A minibinder against the Helicobacter acyl-CoA thioesterase YbgC

The starting design was a helical minibinder of 91 residues that sat with its fourth helix against a strand, a helix and neighbouring loops of the Helicobacter acyl-CoA thioesterase YbgC. Binding was never measured, and all structures and outcomes described here are computed predictions.

Target sequence: MRCRVYYEDTDSEGVVYHANYLKYCERARSEFFFKQNVLPENEEGVFVIRSIKADFFTPASLGQVLEIRTQIKELRKVFVVLFQEIYCIQNASLEPMKPFKVFASEIKFGFVNRSTYSPIAIPKLFKELLNAI

Starting binder sequence: SLERRILERKRPAYAEAIERLRRKYAPRGIPEHLEALEDLERALEEARDYGELKRRAQSLAQVLLGSPGMSVIVYFLYAVNRIREEAKAEQ

Folding the sequences together gives this model.
């Protein structure tokens, strides 16, 4: 998934406000479901974040194009661990540039019952969509 | 270990990074900025090697997600990664 940095994404320092990297990552992983016209939830359950481990390498700036890369690190009956990286692949100018790493995160999701928040099995359809990543 | 030697050699650079962040954030009058700075100072004092320093900073970023203090931690992590790359170039 690719996106451009706009003014609304930047902080007073002229770089992407760090929370927006998590926003880009969320949109990237949700799109694997939306492409198939599927919500990443159902009447029985919903994914919840269990943990995030983030790292911040070089900030992105206005007009740059970012590429979000998503991998499955682990997929189990009741949880999934994703590894997501963000690279800057283009500057605002047309000049060639070497892509550089902006952000990385490891995110663990549990699938839980909506009422009890107890772990429940990830639906087969959702596992199939996750495995297609 | 290599990670212990890196922290020992670069401890002044990490301390300077925290001081630069203090000069930047302290005037803004937001308590969460000062709390994050104190947490970073403690992490630098207590860490025994580079890996532990970085893990402590990453844990702070996770705990402070969505708070004003997270900006301080994020900018420290930028400095941590830059100083690591400089150390690798120095051999």
């Amino acid at each position: 998934m690719r996106c451009r940095v706009y003014y609304e994404d930047t902080d007073s320092e002229g770089v992407v406000y760090h929370a927006n990297y998590l926003k880009y990552c969320e949109r990237a992983r949700s799109e694997f479901f939306f492409k198939q016209n599927v919500l990443p939830e159902n009447e029985e359950g919903v994914f919840v974040i269990r943990s995030i481990k983030a790292d911040f390498f070089t900030p992105a700036s206005l007009g740059q194009v970012l590429e979000i890369r998503t991998q499955i690190k682990e997929l189990r009956k009741v949880f999934v661990v994703l590894f997501q990286e963000i690279y800057c692949i283009q500057n605002a100018s047309l000049e060639p540039m070497k892509p550089f790493k902006v952000f990385a995160s490891e995110i663990k999701f549990g699938f839980v019952n909506r009422s009890t928040y107890s772990p429940i099995a990830i639906p087969k359809l959702f596992k199939e969509l996750l495995n297609a990543i | 270990s290599l990670e212990r030697r890196i922290l020992e050699r670069k401890r002044p650079a990490y301390a300077e990074a925290i001081e630069r962040l203090r000069r930047k954030y302290a005037p803004r009058g937001i308590p969460e900025h000062l709390e994050a700075l104190e947490d970073l100072e403690r992490a630098l004092e207590e860490a025994r090697d580079y890996g532990e320093l970085k893990r402590r900073a990453q844990s702070l970023a996770q705990v402070l997600l969505g708070s004003p203090g997270m900006s301080v931690i994020v900018y420290f992590l930028y400095a941590v990664n830059r100083i690591r790359e400089e150390a690798k170039a120095e051999q």

On the binder's helix 4, Met70 and Val74 lay against target His18 and Phe56, Leu77 also met Phe56, and Tyr78 covered the target from Phe56 to Pro59. Binder Tyr75 hydrogen-bonded to target Asp11, and binder Asn81 to target Asp55 and the Phe56 backbone. From helix 1, Lys24 and Arg28 formed salt bridges with target Glu13, while helix 3 reached the target strand through Lys54 and Gln58. This was the initial working design.

The first design carried Q58V in helix 3, where the glutamine had hydrogen-bonded to the backbone of target Ala54. It scored below the working design, and its position on the target was uncertain. Valine's side chain cannot form a hydrogen bond, and in this setting the loss may have gone uncompensated.

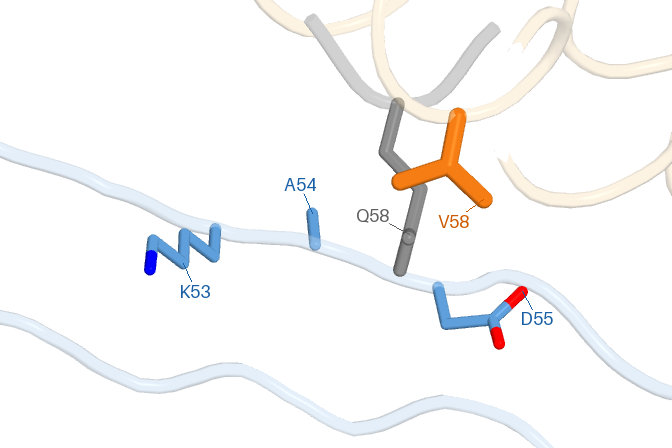
The Q58V replacement, with the old side chain in gray, the new one in orange, and target Lys53, Ala54 and Asp55 in blue. These views use one predicted model apiece and draw its polar contacts as dashes; the text follows the consensus of the predictions, so the two can differ.

In Q62D+M70H+S71Y, binder Gln62 had grazed target Ser51 and Ile52, Met70 had rested on target His18 and Phe56, and Ser71 had brushed target Tyr17 and His18. The design ranked far lower, with no reliable placement. Exchanging flexible, nonpolar methionine for a polar ring may have spoiled the packing, although the new charge or the bulky tyrosine could equally have been responsible.

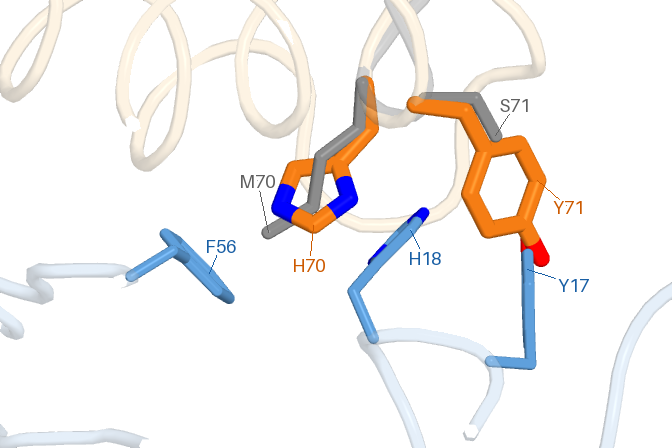
M70H and S71Y laid onto the earlier pose, beside target Tyr17, His18 and Phe56.

Q58N+S71M+N81Y shortened the binder glutamine that reached target Ala54, enlarged the serine near target Tyr17 and His18, and replaced Asn81, which had bonded to target Asp55 and the Phe56 backbone while leaning on Phe57. The combination was predicted to diminish binding greatly. No dependable complex emerged. Tyrosine probably could not reproduce the close hydrogen bonds of a small amide, but its effect was not isolated.

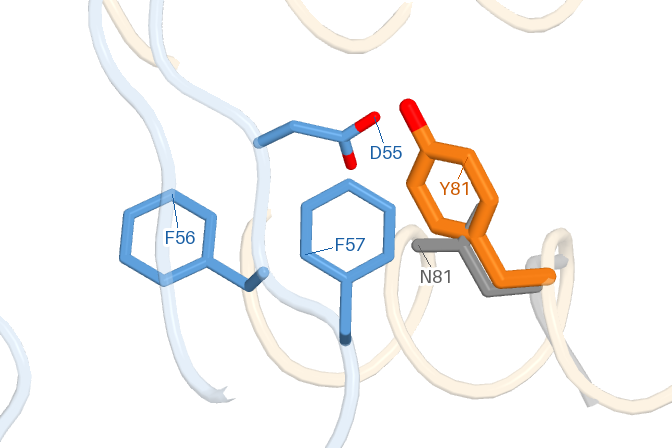
N81Y superimposed on the earlier pose, with target Asp55, Phe56 and Phe57.

Another design, K54D+Q58E+L77N, altered the binder's salt bridge to target Asp55, its hydrogen bond to the target Ala54 backbone and its leucine contact with target Phe56. It underperformed severely in silico and could not be placed with confidence. Acidic side chains near target Asp55 would be expected to repel it, which may have added to the loss of nonpolar surface.

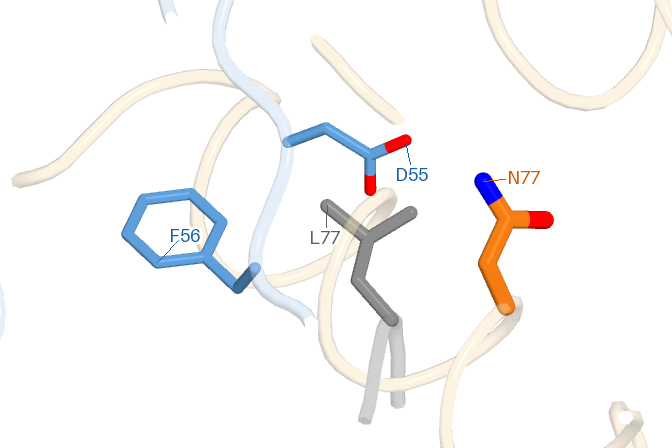
L77N laid onto the earlier pose, next to target Asp55 and Phe56.

L77H changed only the helix 4 leucine that had lain against target Phe56. This design ranked far lower than the working design, and its binding geometry was unresolved. Histidine is more polar than leucine and more demanding about orientation, so it may have found no suitable fit among these binder neighbours.

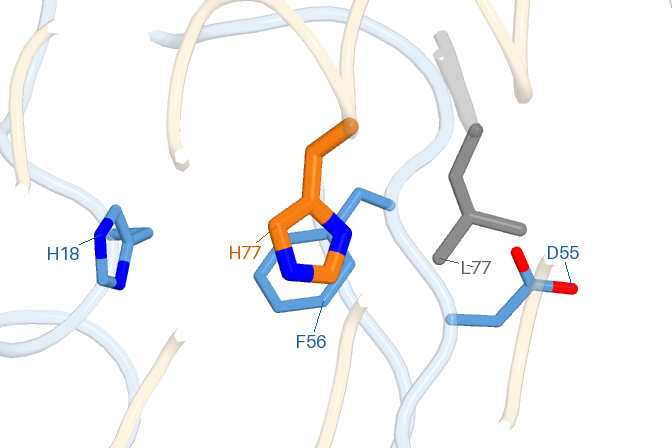
L77H overlaid on the earlier pose, with target His18, Asp55 and Phe56.

L65F+V74S+Y75K involved a binder loop leucine that just reached target Leu22, the valine against target His18 and Phe56, and the tyrosine that bonded to target Asp11 and lay along Glu13. The modelled interface deteriorated sharply, leaving no trustworthy contacts. Serine would offer the target's rings less nonpolar surface than valine, though the damage could not be assigned to any one replacement.

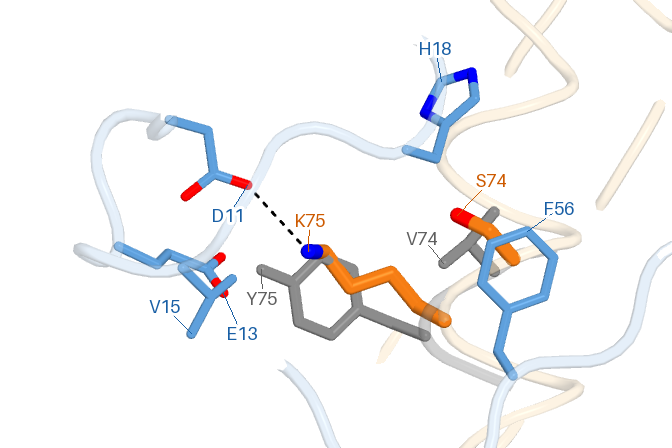
Y75K and V74S, with target Asp11, Glu13, Val15, His18 and Phe56.

S71L+V74A+N81F stayed within helix 4, at the serine near target Tyr17 and His18, the valine on target His18 and Phe56, and the asparagine bonded to target Asp55 and Phe56. It scored far below the working design and had no well-defined pose. Phenylalanine cannot supply the asparagine's hydrogen bonds, and alanine fills less space than valine; either loss, or crowding by the leucine, might have mattered.

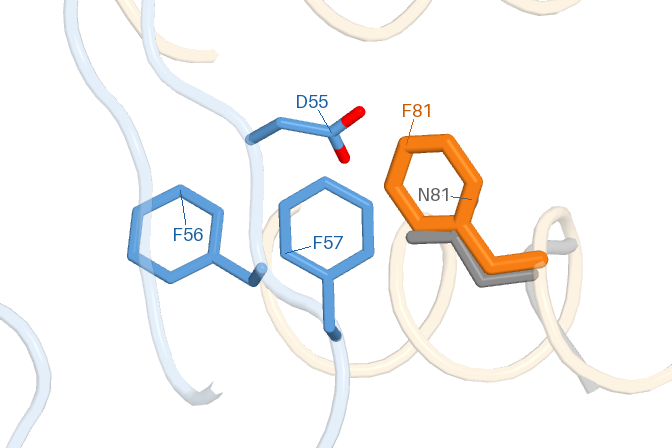
N81F placed on the earlier pose, beside target Asp55, Phe56 and Phe57.

L65M replaced the binder loop leucine that had made only glancing contact with target Leu22. The replacement was predicted to boost binding. Met65 now packed against that target leucine, probably because its longer, unbranched side chain could reach the nonpolar surface more easily. This became the working design.

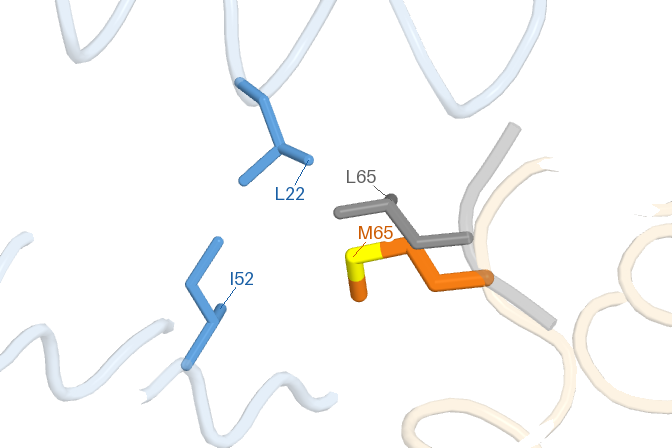
L65M with target Leu22 and Ile52.

With Met65 in the binder, L77H was tried again, replacing the leucine that still rested on target Phe56. It underperformed by a wide margin in silico. The complex was again uncertain, suggesting that better loop packing was not enough to accommodate the histidine.

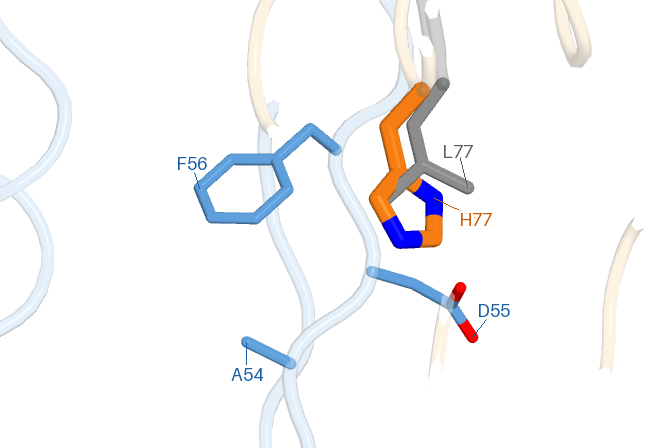
L77H with target Ala54, Asp55 and Phe56.

R84Y replaced a helix 4 arginine that had no persistent contact with the target. The design ranked about level with the working design. Tyr84 found no steady partner either, which probably explained the indifference. A hydrogen bond appeared elsewhere, between binder Ser71 and target His18, but brought no evident advantage, and the replacement was not carried forward.

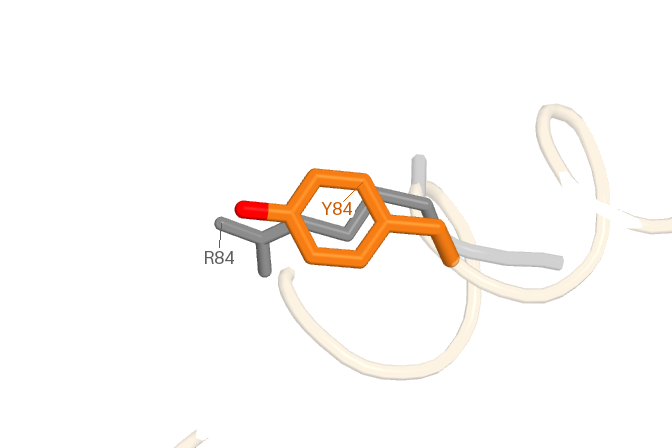
R84Y, with no target residue near enough to be drawn.

E46K+M70H+Y75R reversed a charge on helix 2, at a position with no regular target partner, and replaced the methionine then lying on target His18 and the tyrosine at target Asp11 and Glu13. Predicted binding diminished steeply, and no reliable arrangement was found. Arginine might seem suited to an acidic loop, but any attraction apparently failed to offset the combined changes.

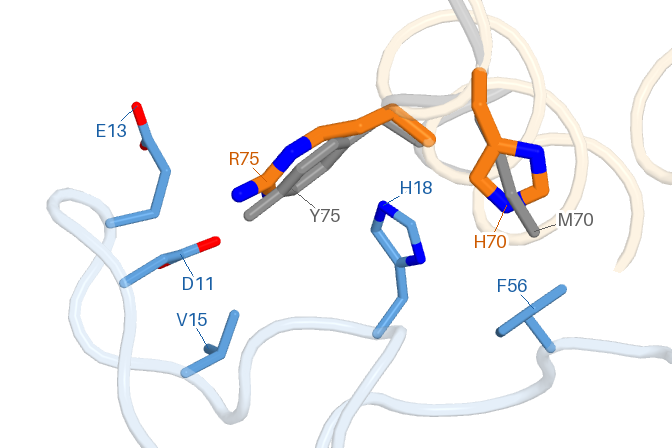
Y75R and M70H laid onto the earlier pose, with target Asp11, Glu13, Val15, His18 and Phe56.

Y78E put glutamate in place of the helix 4 tyrosine that spanned target Phe56, Phe57, Thr58 and Pro59. The design scored far below the working design and lacked a credible pose. A broad ring can cover such a largely nonpolar patch, whereas a carboxylate is costly to remove from water, a likely reason for the drop.

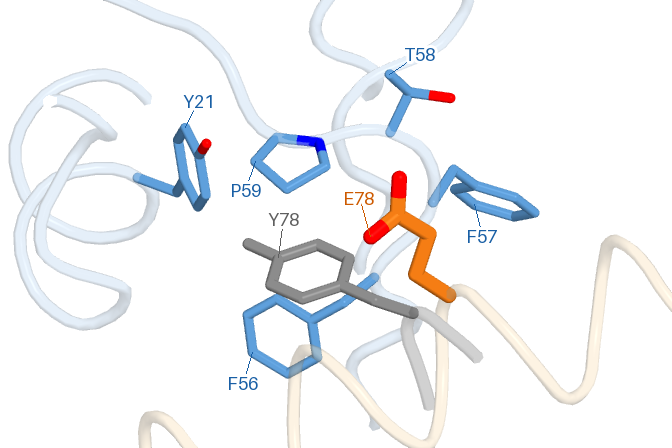
Y78E with target Tyr21, Phe56, Phe57, Thr58 and Pro59.

Y75K, now on its own, replaced the binder tyrosine that hydrogen-bonded to target Asp11 and lay against Glu13. It ranked far lower. Yet the modelled lysine formed salt bridges with both of those target residues. Exposed charge pairs often gain little over contact with water, so the tyrosine's shape and polar tip may have been worth more. Attractive-looking contacts did not guarantee a better prediction.

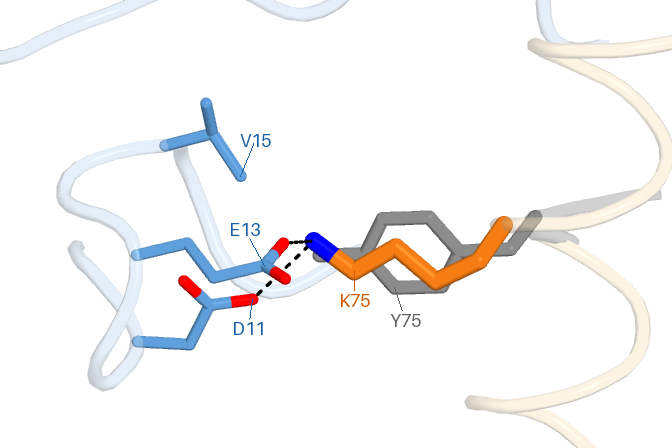
Y75K with target Asp11, Glu13 and Val15.

R28Y+V74I+Y78F changed the helix 1 arginine, by then only skimming target Glu13, along with the valine on target His18 and Phe56 and the tyrosine over target Phe56 to Pro59. The modelled interface deteriorated greatly, and the binder's placement became unclear. Even conservative replacements can disturb a close fit, here perhaps through isoleucine's extra carbon or the missing hydroxyl, but losing the arginine could also have contributed.

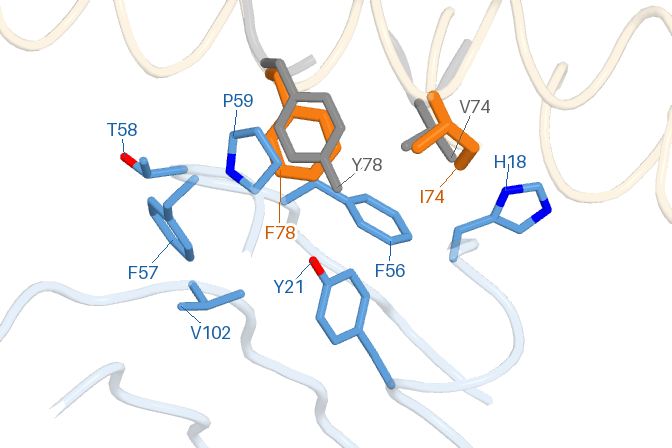
Y78F and V74I among target residues including His18, Tyr21, Phe56 and Pro59.

L40I+Q58V+L77H combined a replacement in helix 2, where Leu40 had no lasting target contact, with replacements of the glutamine bonded to the target Ala54 backbone and the leucine on target Phe56. It far outperformed the working design in silico and took its place, with Met65 retained. Binder His77 kept the packing against target Phe56 and added hydrogen bonds to that residue's backbone and to target Asp55. Val58 lightly touched target Lys53, Ala54 and Asp55, while Ile40 still had no steady partner.

Q58V and L77H had each ranked lower alone, so the effects were not additive. Perhaps the smaller valine gave the histidine room to face the strand, or Ile40 adjusted how the binder's helices packed. The contacts did not settle this, and the gain belonged to the combination.

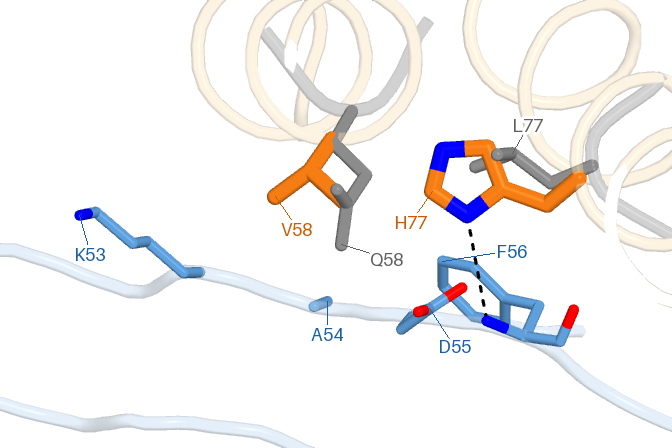
L77H and Q58V with target Lys53, Ala54, Asp55 and Phe56.

On this new working design, Y78M replaced the binder tyrosine that still covered target Phe56 to Pro59. It was predicted to diminish binding substantially, and gave no dependable pose. Since nonpolar methionine had fared poorly just as glutamate had, the patch seemed to need something more specific, probably the ring's flat shape and possibly its hydroxyl.

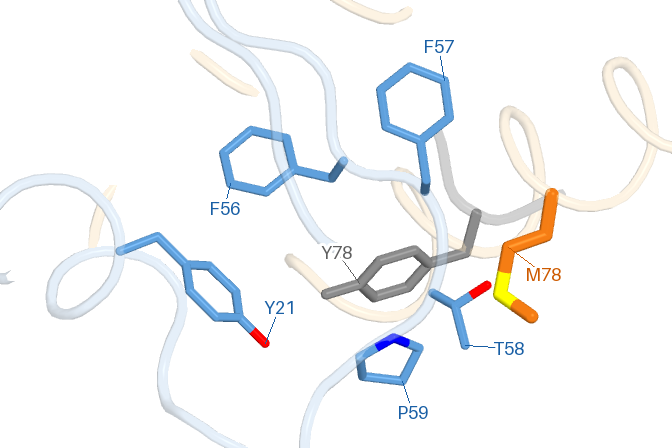
Y78M overlaid on the earlier pose, with target Tyr21 and Phe56 to Pro59.

Y75L replaced a binder tyrosine that now only brushed target Asp11, Glu13 and Val15. The design ranked far lower and could not be positioned reliably. Such light contacts did not explain so large a loss, although leucine may have been a poor neighbour for the acidic loop, or the tyrosine may have supported the binder's own structure.

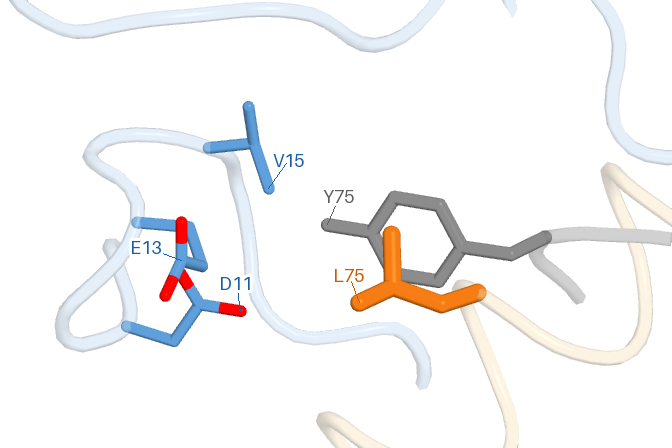
Y75L with target Asp11, Glu13 and Val15.

Q62F introduced a ring on helix 3, where glutamine had made slight contact with target Ser51, Ile52 and Lys53. It scored far below the working design, with its orientation on the target in doubt. A rigid phenylalanine may have crowded the strand or covered polar groups without bonding to them.

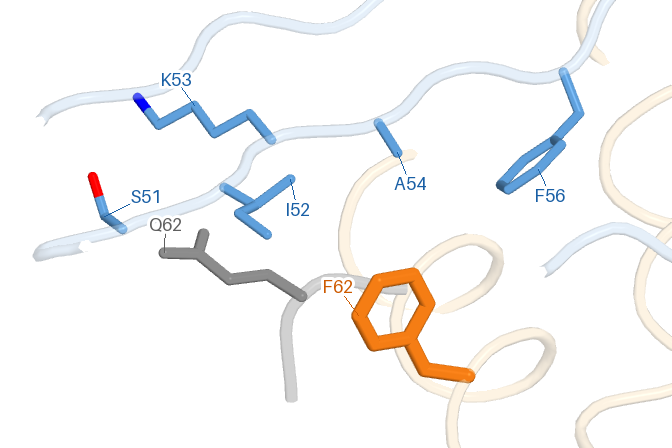
Q62F laid onto the earlier pose, beside target Ser51, Ile52, Lys53, Ala54 and Phe56.

M65L+S71Y+Y78W reverted the binder methionine, now nestled against target Leu22 and Ile52, and enlarged both the serine near target Tyr17 and His18 and the tyrosine over target Phe56 to Pro59. It underperformed heavily in silico, and no convincing complex formed. The reversal removed a previously helpful replacement, and the larger rings may have held helix 4 off the surface, but these effects could not be separated.

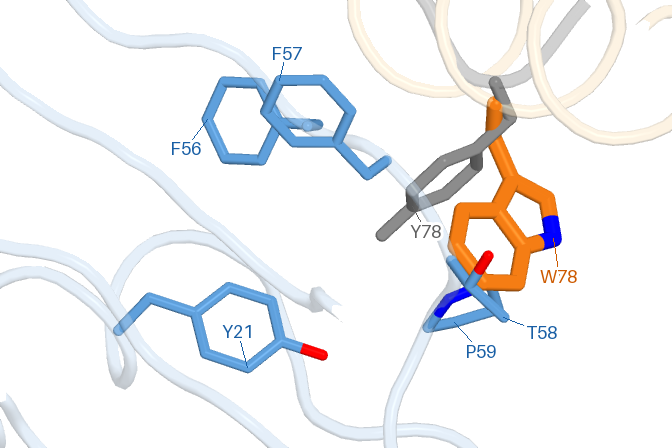
Y78W superimposed on the earlier pose, with target Tyr21 and Phe56 to Pro59.

The best design overall carried L40I+Q58V+L65M+L77H. It ranked far higher than the starting design, and its interface was predicted with confidence.

Final binder sequence: SLERRILERKRPAYAEAIERLRRKYAPRGIPEHLEALEDIERALEEARDYGELKRRAVSLAQVLMGSPGMSVIVYFHYAVNRIREEAKAEQ

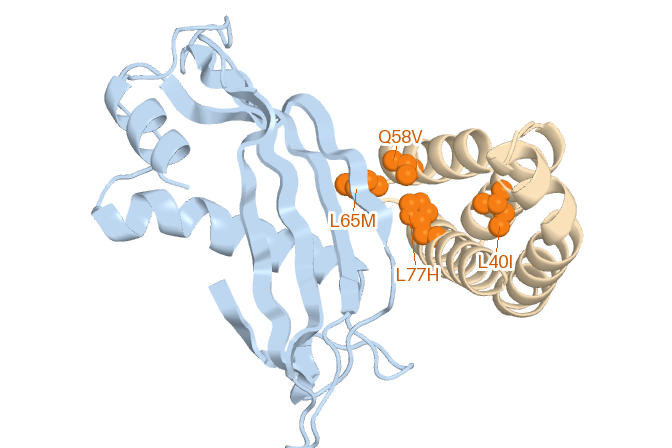
The whole final complex, with the target in pale blue, the binder in pale orange, and side chains that differ from the start as orange spheres.

The predictions favored a binder that covered the target's nonpolar surface with closely fitted side chains: Met70 and Val74 against target His18 and Phe56, Tyr78 across target Phe56 to Pro59, and a flexible Met65 reaching target Leu22 and Ile52. Beside that packing, they favored polar side chains, His77 and Asn81, hydrogen-bonded to target Asp55 and the Phe56 backbone, with the histidine succeeding only in the company of binder Ile40 and Val58. Binder Lys24 and Lys54 supplied positive partners for target Glu13 and Asp55. Support for binder positions 54, 70, 74 and 81 was less direct because they changed only in combinations, and position 24 was never varied.

The predictions disfavored exchanging binder Tyr75 or Tyr78 for the charged or aliphatic residues tried, even when new salt bridges formed, and disfavored phenylalanine at position 62. More tentatively, they argued against bulk at binder positions 71 and 81, a smaller side chain at 74, histidine at 70, and acidic residues facing target Asp55.